Target, a LysR-family transcriptional regulator from Gammaproteobacteria: MDQLRAIKYFSKVVETGSFTKAANAFKVPPSSLSRRVSDLEKSLGATLLKRSTRIVKLTEVGQVYYDDMQQVLDQIEQSKETVRSYQTTPMGRLRISSMVGFGEKNTATTVG

Starting binder, a nanobody: EVQLVESGGGLVQPGGSLRLSCAASGRTFSIITTGWFRQAPGKGRELVASINRNDGITYYPDSVEGRFTISRDNAKRMVYLQMNSLRAEDTAVYYCAARVPNSEDGDYDYWGQGTQVTVSS

The target's site comprises Lys12, Val14, Glu15, Gln63, Tyr66, Asp67, Gln70, Leu73, Asp74 and Glu77 in helices, and Lys57 and Leu58 in a loop. Mutations are all in the nanobody's binding loops (CDRs), with residues numbered sequentially, not by an antibody scheme. Each design is made from the best so far, the incumbent, and compared with it. All structures and outcomes here are computed predictions, untested by experiment.

Design 1 puts proline in place of Asp55, leucine in place of Ser103 and asparagine in place of Asp105. Asp55 in CDR2 forms a salt bridge with target Lys12, close to the like-charged Glu15. In CDR3, Ser103's backbone hydrogen-bonds to target Lys57, and Asp105 makes no steady contact. Is this binder predicted to be stickier?

Result: No, far less sticky, with no reliable pose. Proline cannot keep the salt bridge and restricts the backbone, but any of the mutations could be responsible.

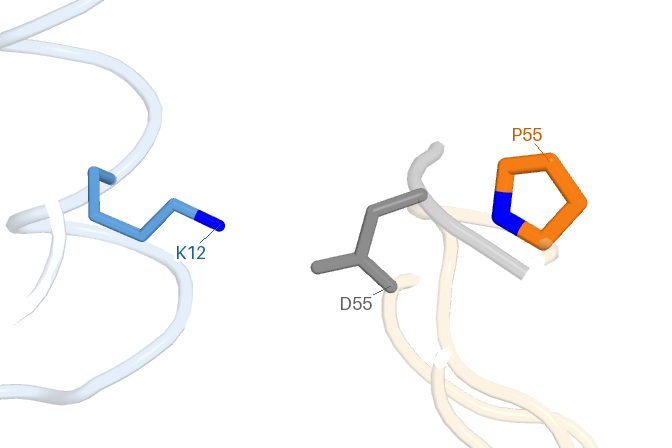
Proline in place of Asp55, overlaid on the incumbent's pose near target Lys12, with the old side chain gray, the new one orange and target residues blue. Dashes in these pictures mark polar contacts in a single prediction; a bond that most other predictions lack is treated as absent in the text.

Design 2 puts glycine in place of Phe29, glutamate in place of Asn52 and tyrosine in place of Ser103. Phe29 in CDR1 rests against target Gln70, Gln71 and Asp74, Asn52 in CDR2 has no steady partner, and Ser103 bonds to target Lys57. Does the modelled binder become less sticky?

Result: Yes, much less, and its placement is uncertain. Added negative charge near an acidic site, or bulk at 103, might contribute, but the effects cannot be separated.

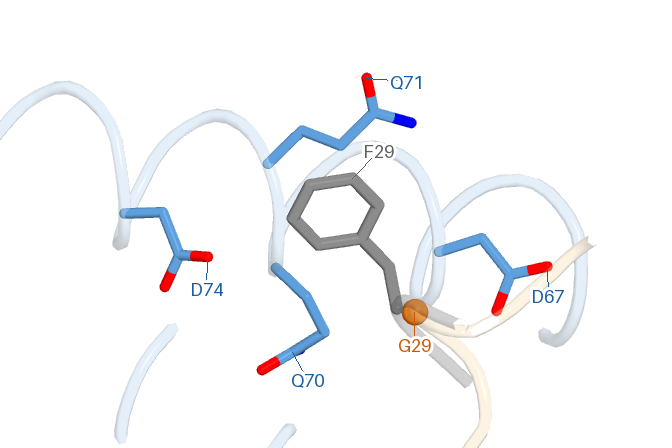
Glycine in place of Phe29, overlaid on the incumbent's pose beside target Gln70, Gln71 and Asp74.

Design 3 puts tyrosine in place of Arg53, the CDR2 residue that forms a salt bridge with target Asp74. Should we expect binding to stay intact, or change?

Result: Predicted binding changes greatly for the worse, leaving no dependable pose. Tyrosine can donate a hydrogen bond but has no positive charge, which Asp74 probably calls for.

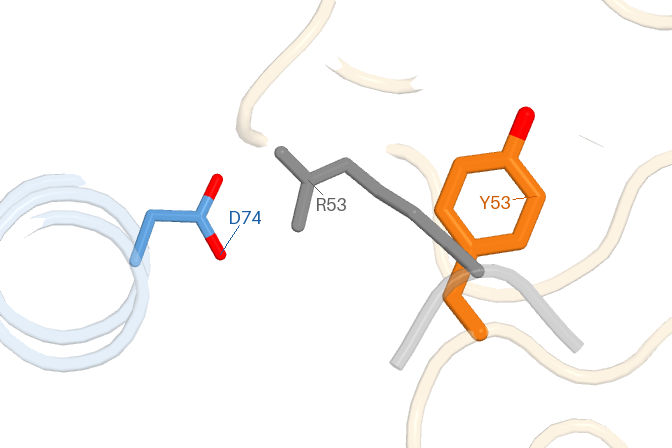
Tyrosine in place of Arg53, overlaid on the incumbent's pose near target Asp74.

Design 4 puts phenylalanine in place of Ile32, glutamine in place of Asp55 and proline in place of Asn102. Ile32 in CDR1 lies against target Glu15, and Asp55 pairs with target Lys12. Asn102 in CDR3 nestles against target Lys57 and Leu58, hydrogen-bonding through its backbone to the former and to the backbone of the latter. Any predicted binding penalty?

Result: Yes, a heavy one, and the complex is poorly defined. Proline lacks a backbone NH, glutamine lacks charge and phenylalanine needs more room, so each is a suspect.

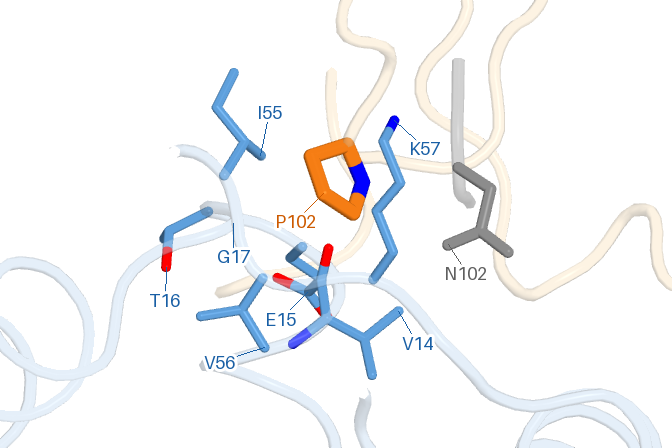
Proline in place of Asn102, overlaid on the incumbent's pose near target Val14, Glu15, Val56 and Lys57.

Design 5 puts tyrosine in place of Ile32, glutamate in place of Asp55 and valine in place of Asn102. The old residues meet target Glu15, Lys12 and the Lys57–Leu58 loop, respectively. What happens to the computed strength of the complex?

Result: It falls sharply, and no convincing arrangement emerges. Keeping the negative charge at 55 is not enough here. Tyrosine may crowd the interface, and valine's side chain cannot hydrogen-bond.

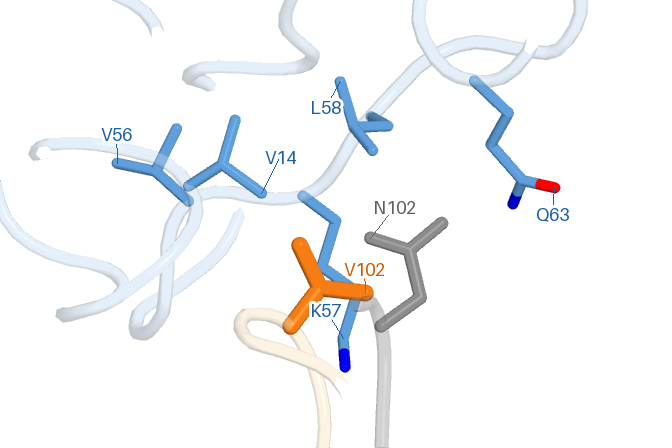
Valine in place of Asn102, overlaid on the incumbent's pose near target Lys57, Leu58 and Gln63.

Design 6 puts tyrosine in place of Arg27, asparagine in place of Ser30 and serine in place of Asp55. In CDR1, Arg27 grazes target Asp67, and Ser30 brushes target Tyr66 and Asp67. Asp55 pairs with target Lys12. Is predicted binding tighter or looser than the incumbent's?

Result: Far looser, without a trustworthy pose. Both Arg27 and Asp55 lie near opposite charges on the target, so neutralizing them may cost attraction.

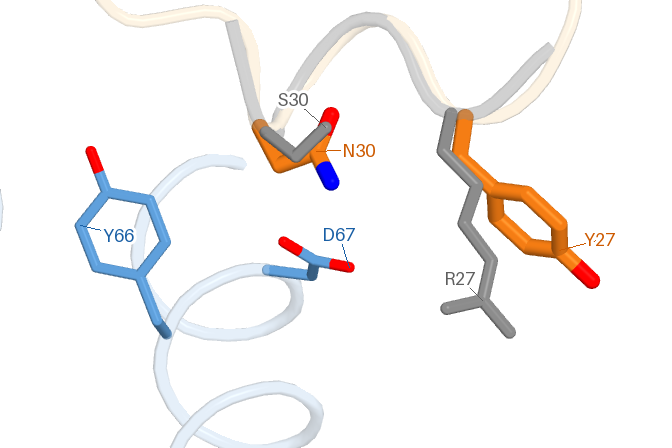
Tyrosine in place of Arg27 and asparagine in place of Ser30, overlaid on the incumbent's pose near target Tyr66 and Asp67.

Design 7 puts glycine in place of Phe29, serine in place of Asp105 and aspartate in place of Gly106. Phe29 leans on target Gln70, Gln71 and Asp74, while neither CDR3 residue steadily touches the target. Is this binder predicted to be stickier?

Result: No, far less sticky, with its position unresolved. The ring's packing is removed, but the CDR3 mutations could also matter by reshaping that loop.

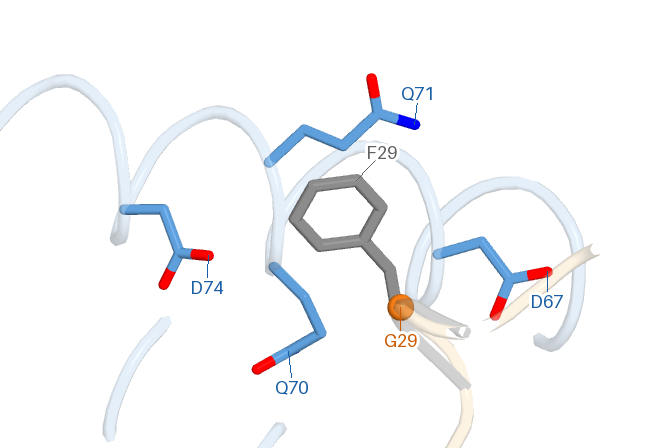
Glycine in place of Phe29, overlaid on the incumbent's pose beside target Asp67, Gln70, Gln71 and Asp74.

Design 8 puts glutamate in place of Arg53, the salt-bridge partner of target Asp74. Does the modelled binder become less sticky?

Result: Yes, markedly, and it finds no settled pose. Reversing the charge probably turns attraction into repulsion. Together with design 3, this suggests that position 53 needs a positive charge.

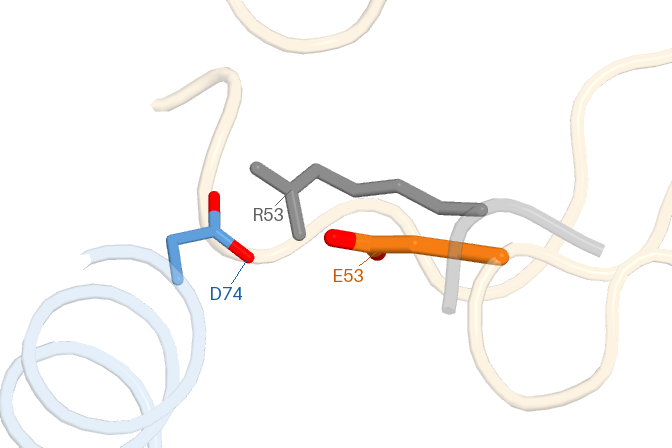
Glutamate in place of Arg53, overlaid on the incumbent's pose near target Asp74.

Design 9 puts methionine in place of Ser103, whose backbone hydrogen-bonds to target Lys57. Should we expect binding to stay intact, or change?

Result: Predicted binding becomes much worse, and the pose is unreliable. The contacts do not explain this, since methionine has the same backbone groups. Serine may help CDR3 hold its shape.

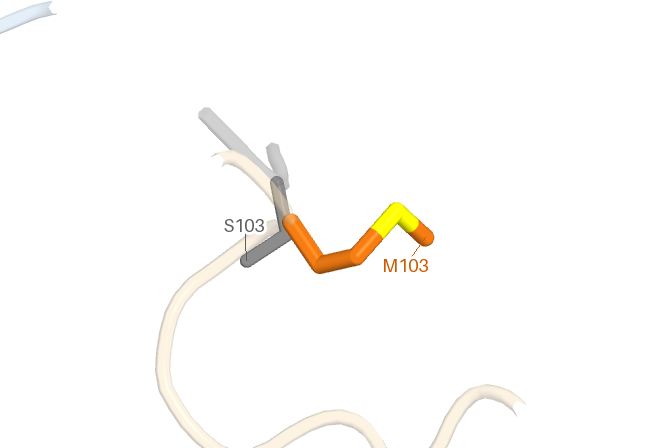
Methionine in place of Ser103, with no target residue close enough to be drawn.

Design 10 puts lysine in place of Arg27, arginine in place of Asn54 and tyrosine in place of Asn102. Arg27 skims target Asp67, Asn54 in CDR2 hydrogen-bonds to target Glu15 and Gln70, and Asn102 holds the target's Lys57–Leu58 loop. Any predicted binding penalty?

Result: Yes, a large one, with no credible pose. Tyrosine may fit poorly against that loop, though this combination cannot tell us what each mutation does alone.

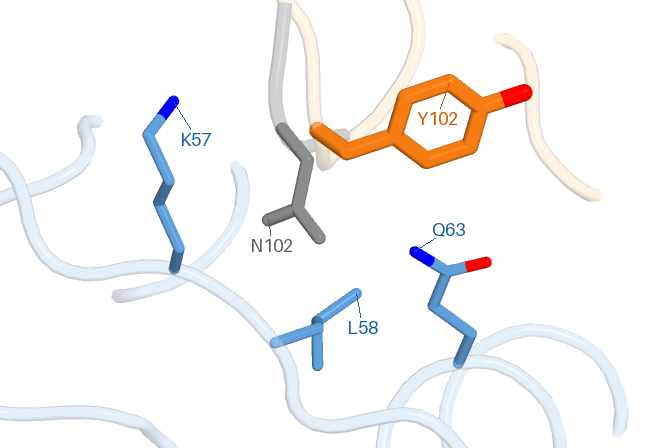
Tyrosine in place of Asn102, overlaid on the incumbent's pose near target Lys57, Leu58 and Gln63.

Design 11 puts arginine in place of Ile32, which sits against target Glu15. What happens to the computed strength of the complex?

Result: It drops steeply, and the binder cannot be placed with confidence. A nearby glutamate does not guarantee a useful salt bridge. This spot probably suits a compact nonpolar side chain, consistent with the aromatic residues in designs 4 and 5.

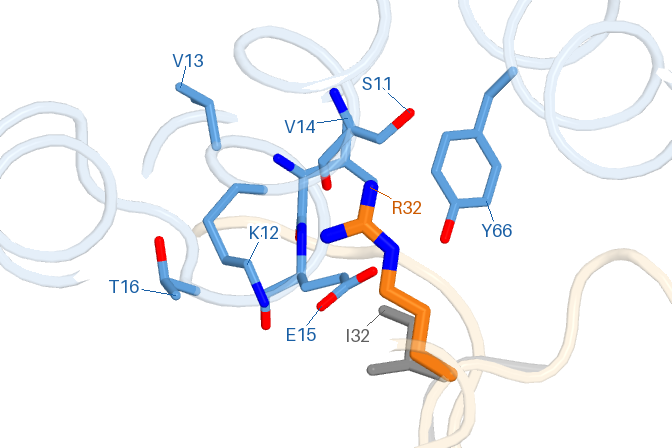
Arginine in place of Ile32, overlaid on the incumbent's pose near target Lys12, Val14, Glu15 and Tyr66.

Design 12 puts aspartate in place of Ser103, the residue whose backbone bonds to target Lys57. Is predicted binding tighter or looser than the incumbent's?

Result: Much looser, with no clear pose despite the neighboring positive charge. Since both methionine and aspartate fare badly alone, serine's small size or its effect on loop shape may be what matters.

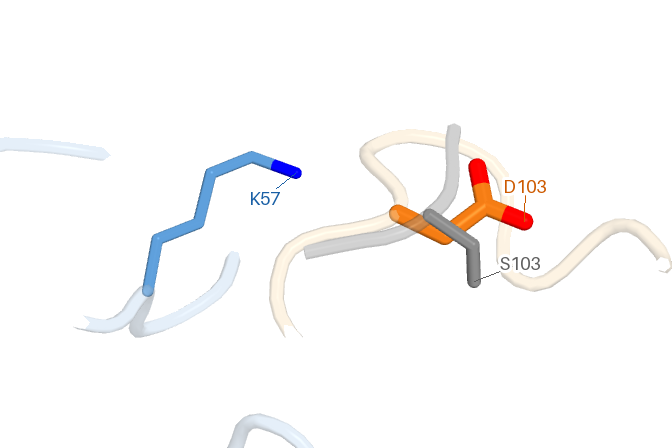
Aspartate in place of Ser103, overlaid on the incumbent's pose near target Lys57.

Design 13 puts serine in place of Asn102, which lies against target Lys57 and Leu58 and hydrogen-bonds to both. Is this binder predicted to be stickier?

Result: No, far less sticky, and its docking is uncertain. Serine is polar but shorter, and may neither reach Leu58's backbone nor fill the same space. Asparagine's particular length and amide group seem important.

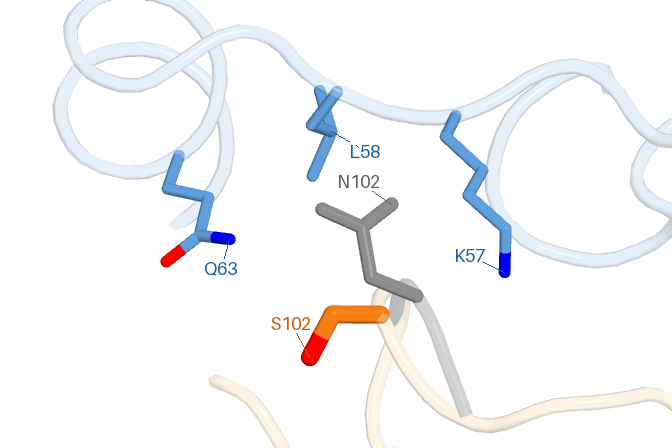
Serine in place of Asn102, overlaid on the incumbent's pose near target Lys57, Leu58 and Gln63.

Design 14 puts lysine in place of Arg27, tyrosine in place of Phe29 and threonine in place of Asn102. Arg27 lightly touches target Asp67, Phe29 covers target Gln70, Gln71 and Asp74, and Asn102 grips the target's Lys57–Leu58 loop. Does the modelled binder become less sticky?

Result: Yes, by a wide margin, with no dependable pose. These mutations look conservative, but design 13 suggests that losing Asn102 could be enough.

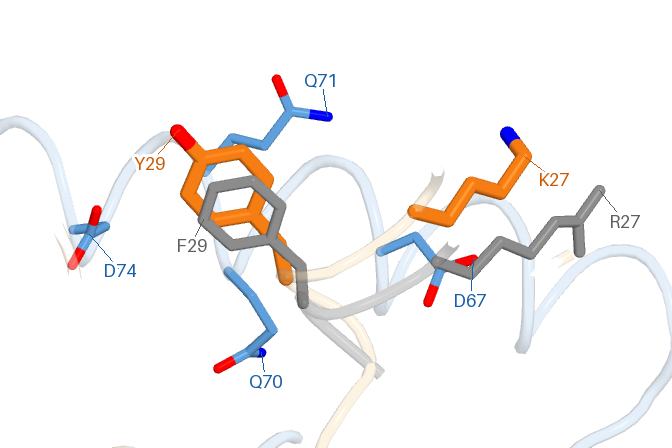
Tyrosine in place of Phe29 and lysine in place of Arg27, with target Asp67, Gln70, Gln71 and Asp74.

Design 15 puts glycine in place of Phe29, valine in place of Ile32 and arginine in place of Asn54. Phe29 rests on target Gln70, Gln71 and Asp74, Ile32 lies against target Glu15, and Asn54 hydrogen-bonds to target Glu15 and Gln70. Should we expect binding to stay intact, or change?

Result: Predicted binding changes for the better, and this design becomes the incumbent, carrying all three mutations forward. Arg54 forms a salt bridge with target Asp74, lies along Leu73 and hydrogen-bonds to Gln70, including its backbone. Binder Asn52 gains a hydrogen bond to Glu15, which Val32 still touches, while Gly29 only grazes Gln70.

Removing the ring may give arginine room beside Gln70 and Asp74. That would fit designs 2, 7 and 10, which each had only one of these mutations, but their other changes leave this unproven.

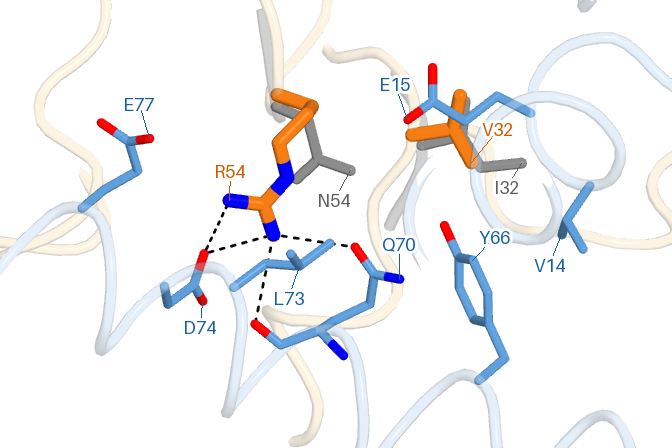
Arginine in place of Asn54 and valine in place of Ile32, with target Glu15, Gln70, Leu73 and Asp74.

Design 16 puts isoleucine in place of Val32, which lies against target Glu15. Any predicted binding penalty?

Result: None; it is a bonus, and this design becomes the incumbent. The restored Ile32 also rests on Glu15, and the pose shifts. Its extra carbon may fill the space better without the bulk of arginine or a ring. The previous gain therefore probably came from positions 29 and 54.

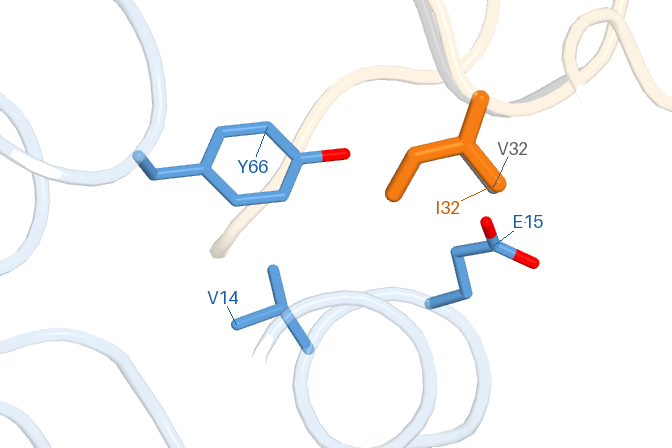
Isoleucine in place of Val32, with target Val14, Glu15 and Tyr66.

Design 17 puts aspartate in place of Gly29, leucine in place of Asp55 and lysine in place of Asn102. Gly29 just brushes target Gln70, and Asp55 pairs with target Lys12 near Glu15. Asn102 sits against target Lys57 and Leu58, bonding to the latter's backbone. What happens to the computed strength of the complex?

Result: It weakens greatly, leaving no reliable pose. Leucine forfeits the salt bridge, aspartate adds negative charge near an acidic helix, and lysine may repel Lys57. Any of these could contribute.

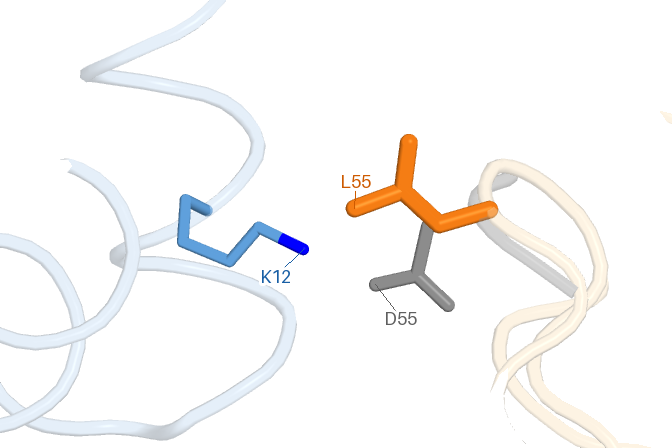
Leucine in place of Asp55, overlaid on the incumbent's pose near target Lys12.

Design 18 puts glycine in place of Arg54, which engages target Gln70, Leu73 and Asp74. Is predicted binding tighter or looser than the incumbent's?

Result: Far looser, and the pose becomes doubtful. Glycine removes the side chain that supplied charge, hydrogen bonds and packing, and may also loosen CDR2. Arg54 appears to anchor this interface.

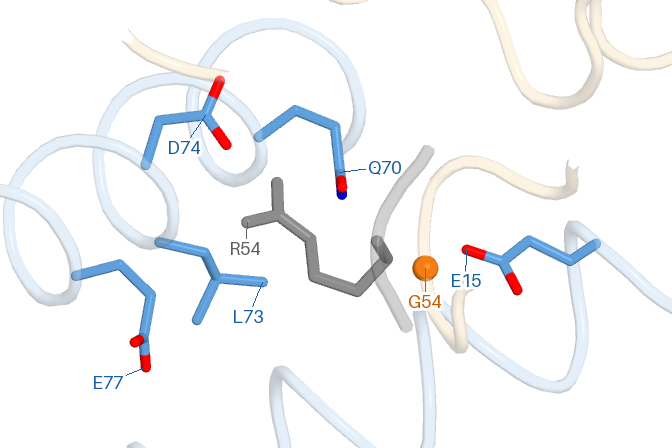
Glycine in place of Arg54, with target Gln70, Leu73 and Asp74.

The best overall is design 16: EVQLVESGGGLVQPGGSLRLSCAASGRTGSIITTGWFRQAPGKGRELVASINRRDGITYYPDSVEGRFTISRDNAKRMVYLQMNSLRAEDTAVYYCAARVPNSEDGDYDYWGQGTQVTVSS

It differs from the start only by glycine in place of Phe29 and arginine in place of Asn54. Its modelled interface is confident, and it is predicted to bind far better than the starting nanobody.

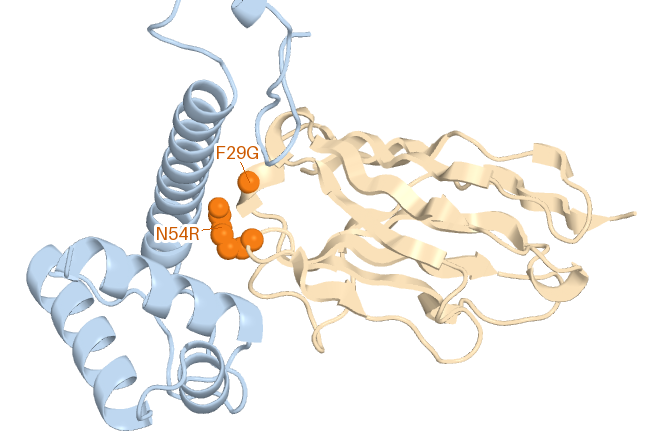
The whole final complex, with the target pale blue, the binder pale orange and side chains that differ from the start as orange spheres.

The predictions favor positive charge facing the target's acidic helix. Binder Arg53 and Arg54 both pair with target Asp74, and Arg54 also engages Gln70 and Leu73. Arg27 forms a salt bridge with target Asp67, and Gly29 accompanies Arg54, although neither is tested alone.

Around target Glu15, they favor compact, nonpolar Ile32, with Asn52 hydrogen-bonding to that glutamate and Arg99 to its backbone. Asp55 supplies a negative partner for target Lys12 despite the nearby Glu15, but is only ever changed in combination. In CDR3, Pro101 fits against target Val14, Leu58 and Tyr66, and Asn102's amide suits the Lys57–Leu58 loop. Small Ser103 is preferred even without a steady contact in the final complex.

The predictions argue against losing the positive charge at 53, stripping the side chain from 54, putting a long or bulky residue at 32, and replacing Asn102 or Ser103, even when a nearby target charge makes the mutation look attractive.